# Substitutions in a minibinder against a bacterial DUF4440 domain-containing protein

Target sequence: MNDHPDLIDFEHRGWAALSSSPEQAKAFYSSILADDAQMLFPGEMRLVGKQEILEMMGGLPWQSFQISDVQQIALSDTGRVITYKVIAQRTGSDPYRALICSVYALRGGVWQLVVHQQTRA

Starting binder: GDDILEQVEEVIIRVLREHGKTDRAIEKVLEFFRSRVDRMEDLSDEQIAALREVLRSDLSSEEKAMELLKVVFKDSDDAQDMLAIINL

Predicted structure:
């Protein structure tokens, strides 16, 4: 029987790491990314592969974030999709609002993030 | 013109390096920035004056980068996209 971790917890911890420090962001995503993961960001910014993603990690920290409207889709015993809305703030700017789609796969007994897509709202 | 946008890029590079991005990651952010600059109208005199004011200010590099991006791209989707990428 394949247990899955609370994947929305992974999403929360990711945003928390991006709100903390470059070192924490890199450490967390290193622990959950598939080697072939991709991230897709608004404006056609696409990161391909774990190495490129980790090299990009660790920007200016978010001041705060709120996740809402969480849904989970069971693709199979080995595939899960998590969707949600995020609002993230930093000083001196309008909040960033996005719909998020994160795809997780069970590979070799480990749940890994394979795709993360943000669609700016 | 071009000289002031180079100064904007220098602030962006500084912030990205201070936050531990590799040279390859910085290049990717700069390519994104330049592709958006290539699509926009020439900077107005008002924008140039505002950019100079931010560059001369005592704001931190991080505050400067955010303010510079908002001036360059105004309140466009490109500004929001750039800001989100530097938070990545």
């Amino acid at each position: 029987m394949n247990d899955h971790p609370d994947l929305i917890d992974f999403e929360h911890r990711g945003w928390a790491a991006l709100s903390s420090s470059p070192e924490q962001a890199k450490a967390f995503y290193s622990s959950i990314l598939a080697d072939d993961a991709q991230m897709l960001f608004p404006g056609e910014m696409r990161l391909v592969g774990k190495q490129e993603i980790l090299e990009m990690m660790g920007g200016l920290p978010w001041q705060s974030f709120q996740i809402s409207d969480v849904q989970q889709i069971a693709l199979s015993d080995t595939g899960r999709v998590i969707t949600y809305k995020v609002i993230a703030q930093r000083t001196g700017s309008d909040p960033y609002r996005a719909l998020i789609c994160s795809v997780y796969a069970l590979r070799g007994g480990v749940w890994q993030l394979v795709v993360h897509q943000q669609t700016r709202a | 013109g071009d000289d002031i946008l180079e100064q904007v890029e220098e602030v962006i590079i500084r912030v990205l390096r201070e936050h531990g991005k590799t040279d390859r990651a910085i290049e990717k952010v700069l390519e994104f920035f330049r592709s958006r600059v290539d699509r926009m109208e020439d900077l107005s005199d008002e924008q140039i004056a505002a950019l100079r004011e931010v560059l001369r200010s005592d704001l931190s590099s991080e505050e400067k980068a955010m303010e510079l991006l908002k001036v360059v791209f105004k309140d466009s989707d490109d500004a929001q996209d750039m800001l989100a990428i530097i938070n990545l």

All structures and binding outcomes here are computed predictions, not measurements.

## Variant 1

Combining p.Lys28Leu, p.Lys70Thr and p.Leu83Gln is expected to reduce affinity relative to the starting binder, which remains the running best. In binder helix 2, Lys28 lies against target Met45 and Leu47, hydrogen-bonds to the Arg46 backbone and forms a salt bridge with Glu52. Leucine, shorter and uncharged, loses these interactions, keeping only packing against target Glu52 and Met56. The other substitutions remove contacts with target Gly92 and Arg90.

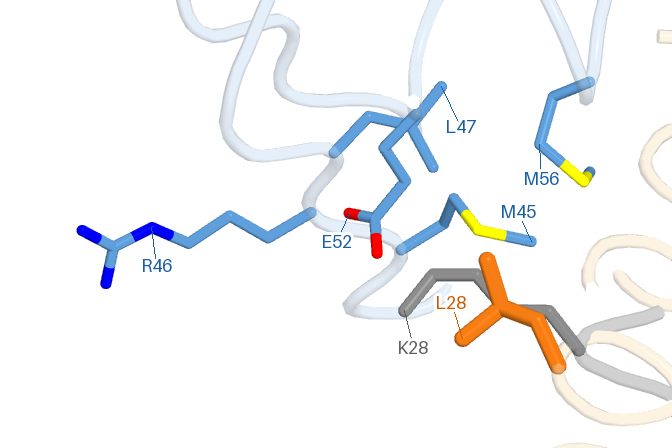
Binder p.Lys28Leu near target Met45, Arg46 and Glu52, with the old side chain gray, the new one orange and target residues blue. These views use one predicted model apiece and draw its polar contacts as dashes; only those that persist from model to model count as bonds in the text.

## Variant 2

Together, p.Arg36Asn, p.Asp81Glu and p.Asn87Phe are expected to enhance affinity greatly, and all carry forward as the running best. In binder helix 5, the longer Glu81 keeps the salt bridge to target Arg120 and adds packing against it. Phe87 gives up a side-chain hydrogen bond to target Arg90 but bonds to Arg90 and Leu60 through its backbone. Binder Asn36 preserves the hydrogen bond to target Gly43. No single substitution can be credited.

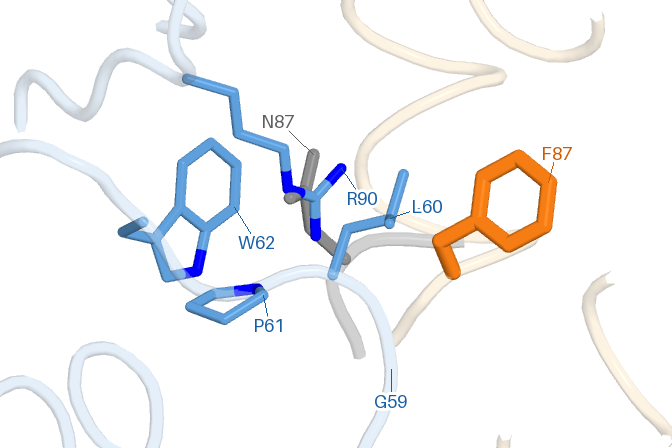
Binder p.Asn87Phe beside target Leu60, Trp62 and Arg90.

## Variant 3

The set p.His19Gln, p.Asp78Ala and p.Glu81Asp is expected to reduce affinity and is discarded. Binder Ala78 cannot keep aspartate's salt bridge to target Arg120, and Asp81 keeps its bridge but no longer packs there. Poorer engagement of this arginine is a plausible cause, although binder Gln19 also loses touch with target Leu60.

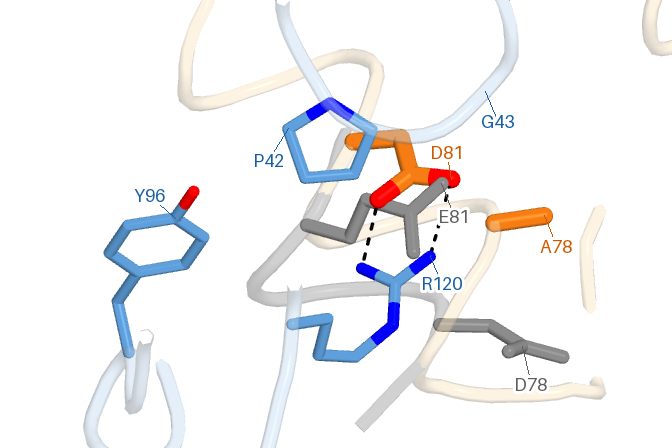
Binder p.Glu81Asp and p.Asp78Ala near target Pro42 and Arg120.

## Variant 4

With p.Lys28Gly, p.Asp77Glu and p.Ile85Leu, affinity is expected to fall sharply. No reliable complex is predicted, so new contacts cannot be read. Glycine removes the binder's well-connected Lys28 side chain and may loosen helix 2. The other changes affect residues that met target Arg120 (position 77) and Phe41, Pro42 and Met45 (position 85).

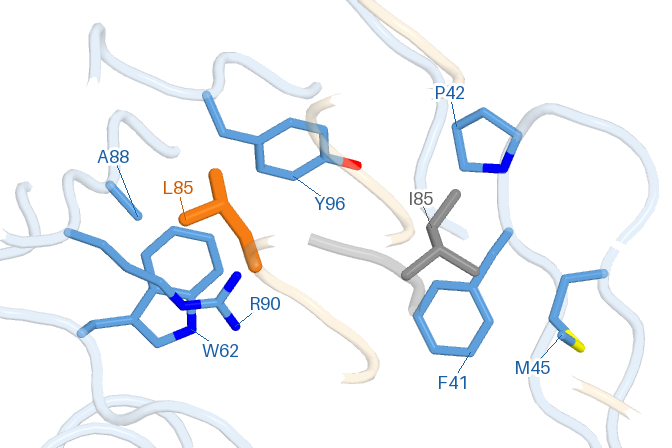
Binder p.Ile85Leu near target Phe41, Pro42 and Met45, with the variant overlaid on the earlier design's pose.

## Variant 5

Introducing p.Gln7Gly, p.Asn36His and p.Ala84Leu is expected to enhance affinity, giving a new running best. Binder Ala84 touches target Trp62 and Tyr96; leucine also reaches Phe41 and Pro42, perhaps filling this hydrophobic patch better. Binder His36 trades a hydrogen bond to target Gly43 for packing, while position 7 has no stable target contact either way.

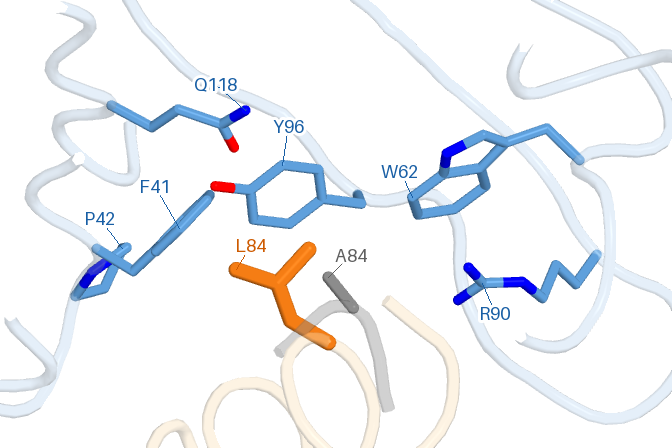
Binder p.Ala84Leu among target Phe41, Pro42, Trp62 and Tyr96.

## Variant 6

Affinity is expected to stay about the same with p.His19Gln, p.Val29Thr and p.Leu30Val, which are not retained. Binder Gln19 meets target Gly59 as histidine does, the more polar Thr29 only grazes Met56 where valine packed, and position 30 makes no stable contact.

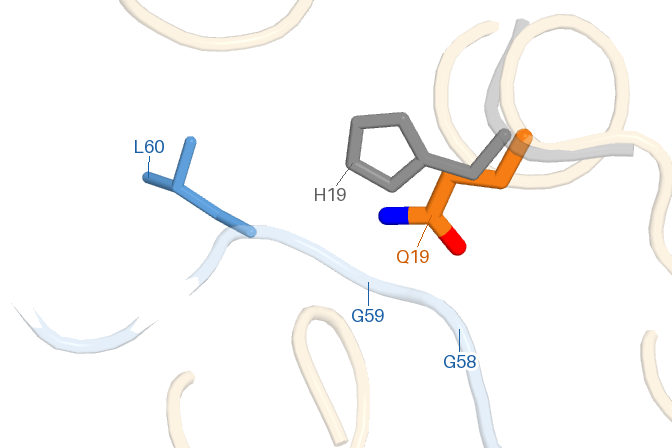
Binder p.His19Gln beside target Gly58, Gly59 and Leu60.

## Variant 7

The substitutions p.Asp3Gly, p.Glu63Asp and p.Asp77Asn are expected to leave affinity essentially unchanged, so the running best stands. Binder positions 3 and 63 do not steadily touch the target. Asn77 replaces a salt bridge to target Arg120 with a hydrogen bond, suggesting that this charge is dispensable while binder Glu81 remains.

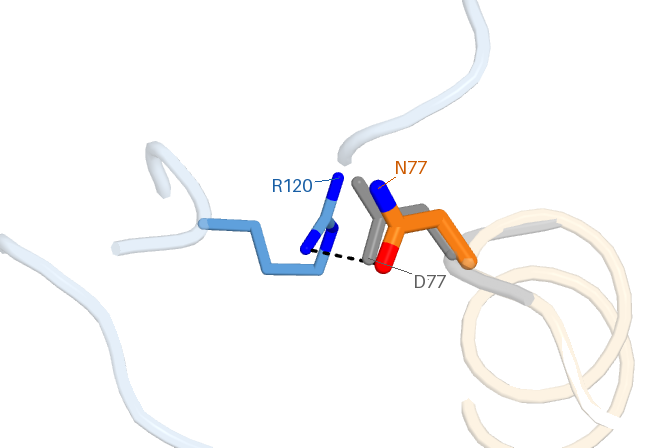
Binder p.Asp77Asn beside target Arg120.

## Variant 8

A large reduction in affinity is expected from p.Lys21Asp, p.Ala25Met and p.Lys70Arg. The binder's loop residue Lys21 rests on target Met56 and Met57 and hydrogen-bonds to the Gly58 backbone; aspartate only brushes Glu55 and Met56, bringing like charges near each other. Binder Met25 adds packing against target Glu52 and Met56 but may crowd Lys28, which loses its Met56 contact. Arg70 preserves the bond to target Gly92.

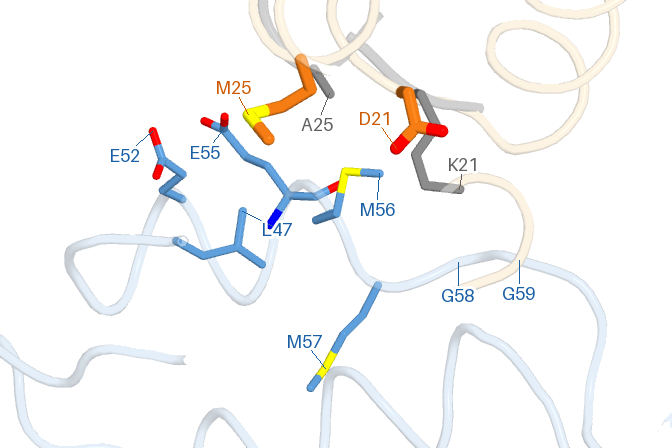
Binder p.Lys21Asp and p.Ala25Met near target Glu52, Glu55, Met56 and Gly58.

## Variant 9

Jointly, p.Thr22Tyr, p.Ala25Phe and p.Asp77Glu are expected to reduce affinity severely, and no dependable pose emerges. Binder Thr22 and Ala25 sit by target Glu55, where aromatic rings may not fit. Glutamate at binder position 77 keeps the charge suited to target Arg120, but its own effect is unresolved.

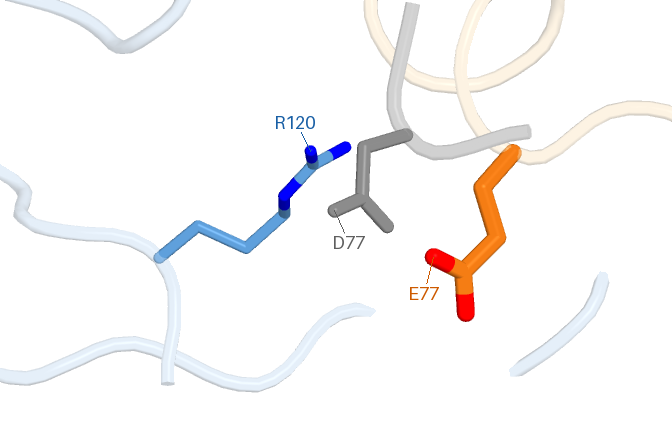
Binder p.Asp77Glu with target Arg120.

## Variant 10

Little change in affinity is expected from p.Arg24His, p.Leu84Val and p.Phe87Trp, and the running best is kept. Binder His24 exchanges a salt bridge with target Glu55 for a hydrogen bond to Glu52. Val84 retains only target Tyr96, while Trp87 adds contact with Gly59. Either gains offset losses, or leucine's extra packing matters less than it appears to.

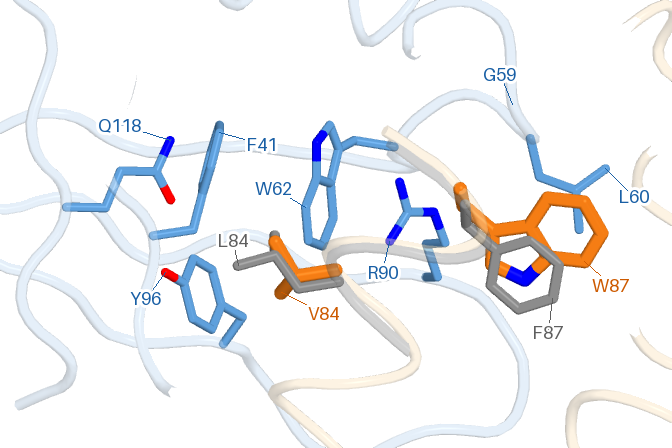
Binder p.Leu84Val and p.Phe87Trp near target Gly59, Leu60, Arg90 and Tyr96.

## Variant 11

The combination p.Lys28Arg, p.Leu84His and p.Ile85Leu is expected to reduce affinity markedly. Binder Arg28 keeps lysine's polar bonds but loses packing against target Met45, Leu47 and Glu52, so charge alone may not suffice. His84 hydrogen-bonds to target Gln118 but puts a polar ring in a hydrophobic patch and loses Pro42. Binder Leu85 no longer touches target Phe41.

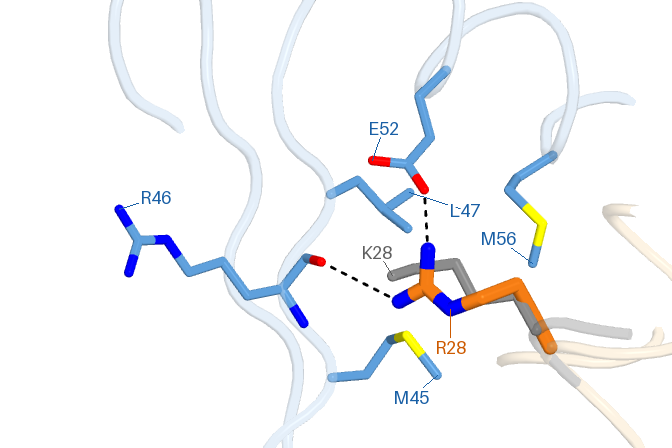
Binder p.Lys28Arg near target Met45, Arg46, Leu47 and Glu52.

## Variant 12

With p.His19Gln, p.Leu30Val and p.Phe87Asn, affinity is expected to hold steady, and nothing carries forward. Binder Gln19 still meets target Gly59, and position 30 stays out of contact. Asn87, like phenylalanine, packs against and hydrogen-bonds to target Leu60 and Arg90. The ring therefore seems unnecessary here, casting doubt on its role in variant 2.

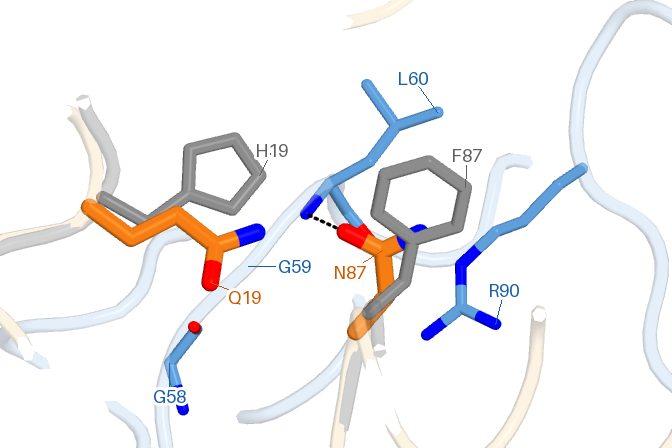
Binder p.Phe87Asn and p.His19Gln near target Gly59, Leu60 and Arg90.

## Variant 13

Making p.Phe32Ser, p.Lys70Tyr and p.Leu84Phe is expected to reduce affinity substantially. Binder Phe32 covers target Gly43 and Met45, which the small serine scarcely reaches. Tyr70 bonds to the backbone of target Asp94 instead of Gly92. Binder Phe84 keeps leucine's partners and adds target Gln118, yet this does not rescue the variant.

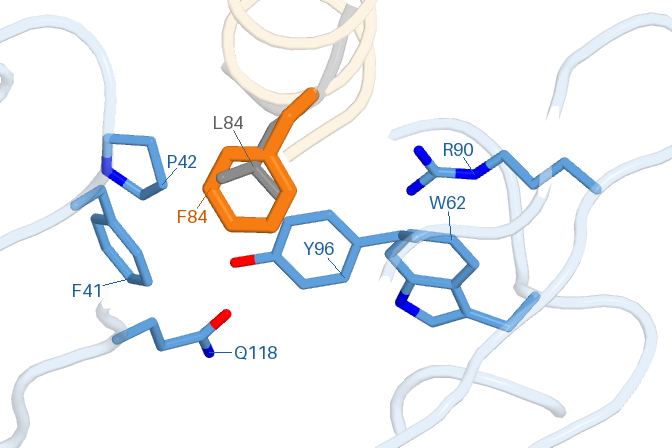
Binder p.Leu84Phe among target Phe41, Trp62, Tyr96 and Gln118.

## Variant 14

Affinity is expected to drop steeply with p.Lys21Glu, p.Glu62Phe and p.Ile85Met, and the binder's placement becomes uncertain. Binder Glu21 cannot donate lysine's side-chain hydrogen bond to target Gly58. Position 62 gains a ring where it only skimmed target Leu60, and Met85 lacks the branched shape that sat against Phe41 and Met45.

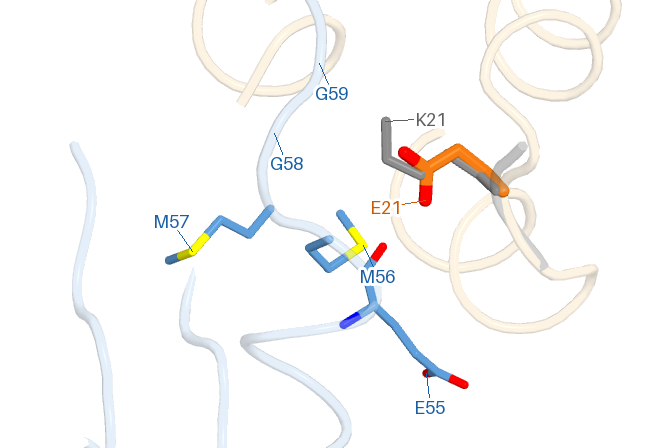
Binder p.Lys21Glu near target Glu55, Met56 and Gly58.

## Variant 15

The trio p.Lys28Glu, p.Glu62Trp and p.Phe87Trp is expected to reduce affinity greatly, leaving no trustworthy pose. Charge reversal at binder position 28 plausibly turns attraction to target Glu52 into repulsion. Binder Trp87 is tolerated in variant 10, making it a weaker suspect than Glu28 or the bulky Trp62.

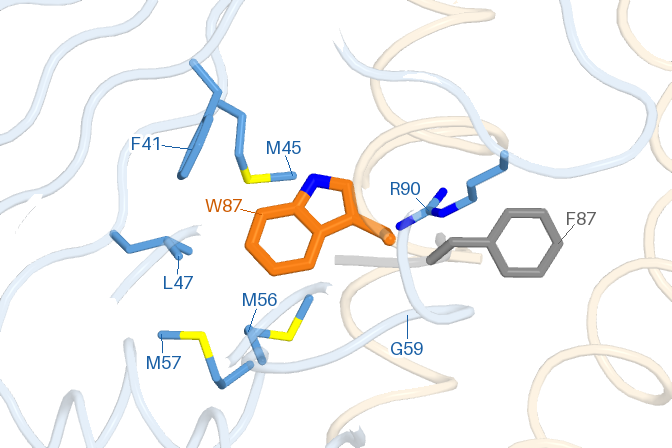
Binder p.Phe87Trp near target Met57, Gly59 and Arg90.

## Variant 16

Together, p.Lys21Leu, p.Arg24Glu and p.Ala25Gln are expected to reduce affinity strongly. Binder Leu21 keeps only target Met56, and Glu24 forfeits the salt bridge to Glu55. Binder Gln25 gains a hydrogen bond to target Glu55, but Lys28 loses packing against Leu47 and Glu52, again suggesting crowding.

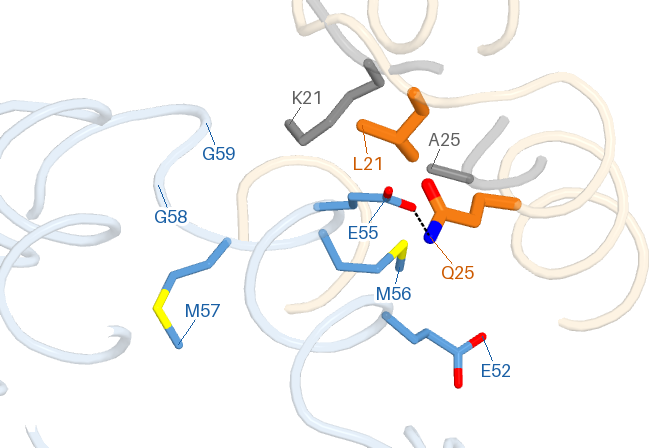
Binder p.Lys21Leu and p.Ala25Gln near target Glu55, Met56 and Gly58.

## The final design and what the predictions favor

Variant 5 is the overall best, carrying p.Gln7Gly, p.Arg36His, p.Asp81Glu, p.Ala84Leu and p.Asn87Phe. Its interface is confidently modelled, and its affinity is expected to be far higher than the starting binder's.

Final sequence: GDDILEGVEEVIIRVLREHGKTDRAIEKVLEFFRSHVDRMEDLSDEQIAALREVLRSDLSSEEKAMELLKVVFKDSDDAQEMLLIIFL

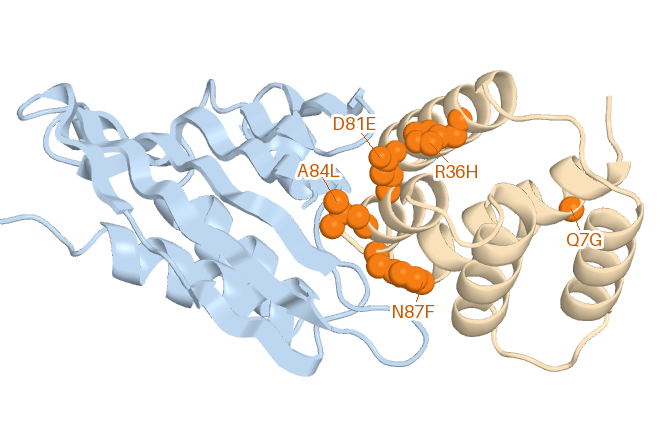
The final complex, with the target pale blue, the binder pale orange and side chains that differ from the start as orange spheres.

Because substitutions come in groups, preferences at single positions are inferences. Near target Glu52, Glu55 and Met56, the predictions favor lysines at binder positions 21 and 28, which combine packing with hydrogen bonds to the target backbone, and a small alanine at 25. Target Phe41, Met45, Trp62 and Tyr96 appear to suit the binder's hydrophobic Phe32, Ile85 and an aliphatic residue at 84. Target Arg120 pairs with binder Glu81, supported by aspartate or asparagine at 77. Binder position 87 accepts phenylalanine, tryptophan or asparagine, each bonding through its backbone to target Arg90.

The predictions disfavor acidic residues at binder positions 21, 24 and 28, larger side chains at 25, and rings at 22, 62 or 84. Every variant replacing binder Lys21, Lys28, Lys70 or Ile85 is expected to reduce affinity, even when the replacement is chemically similar.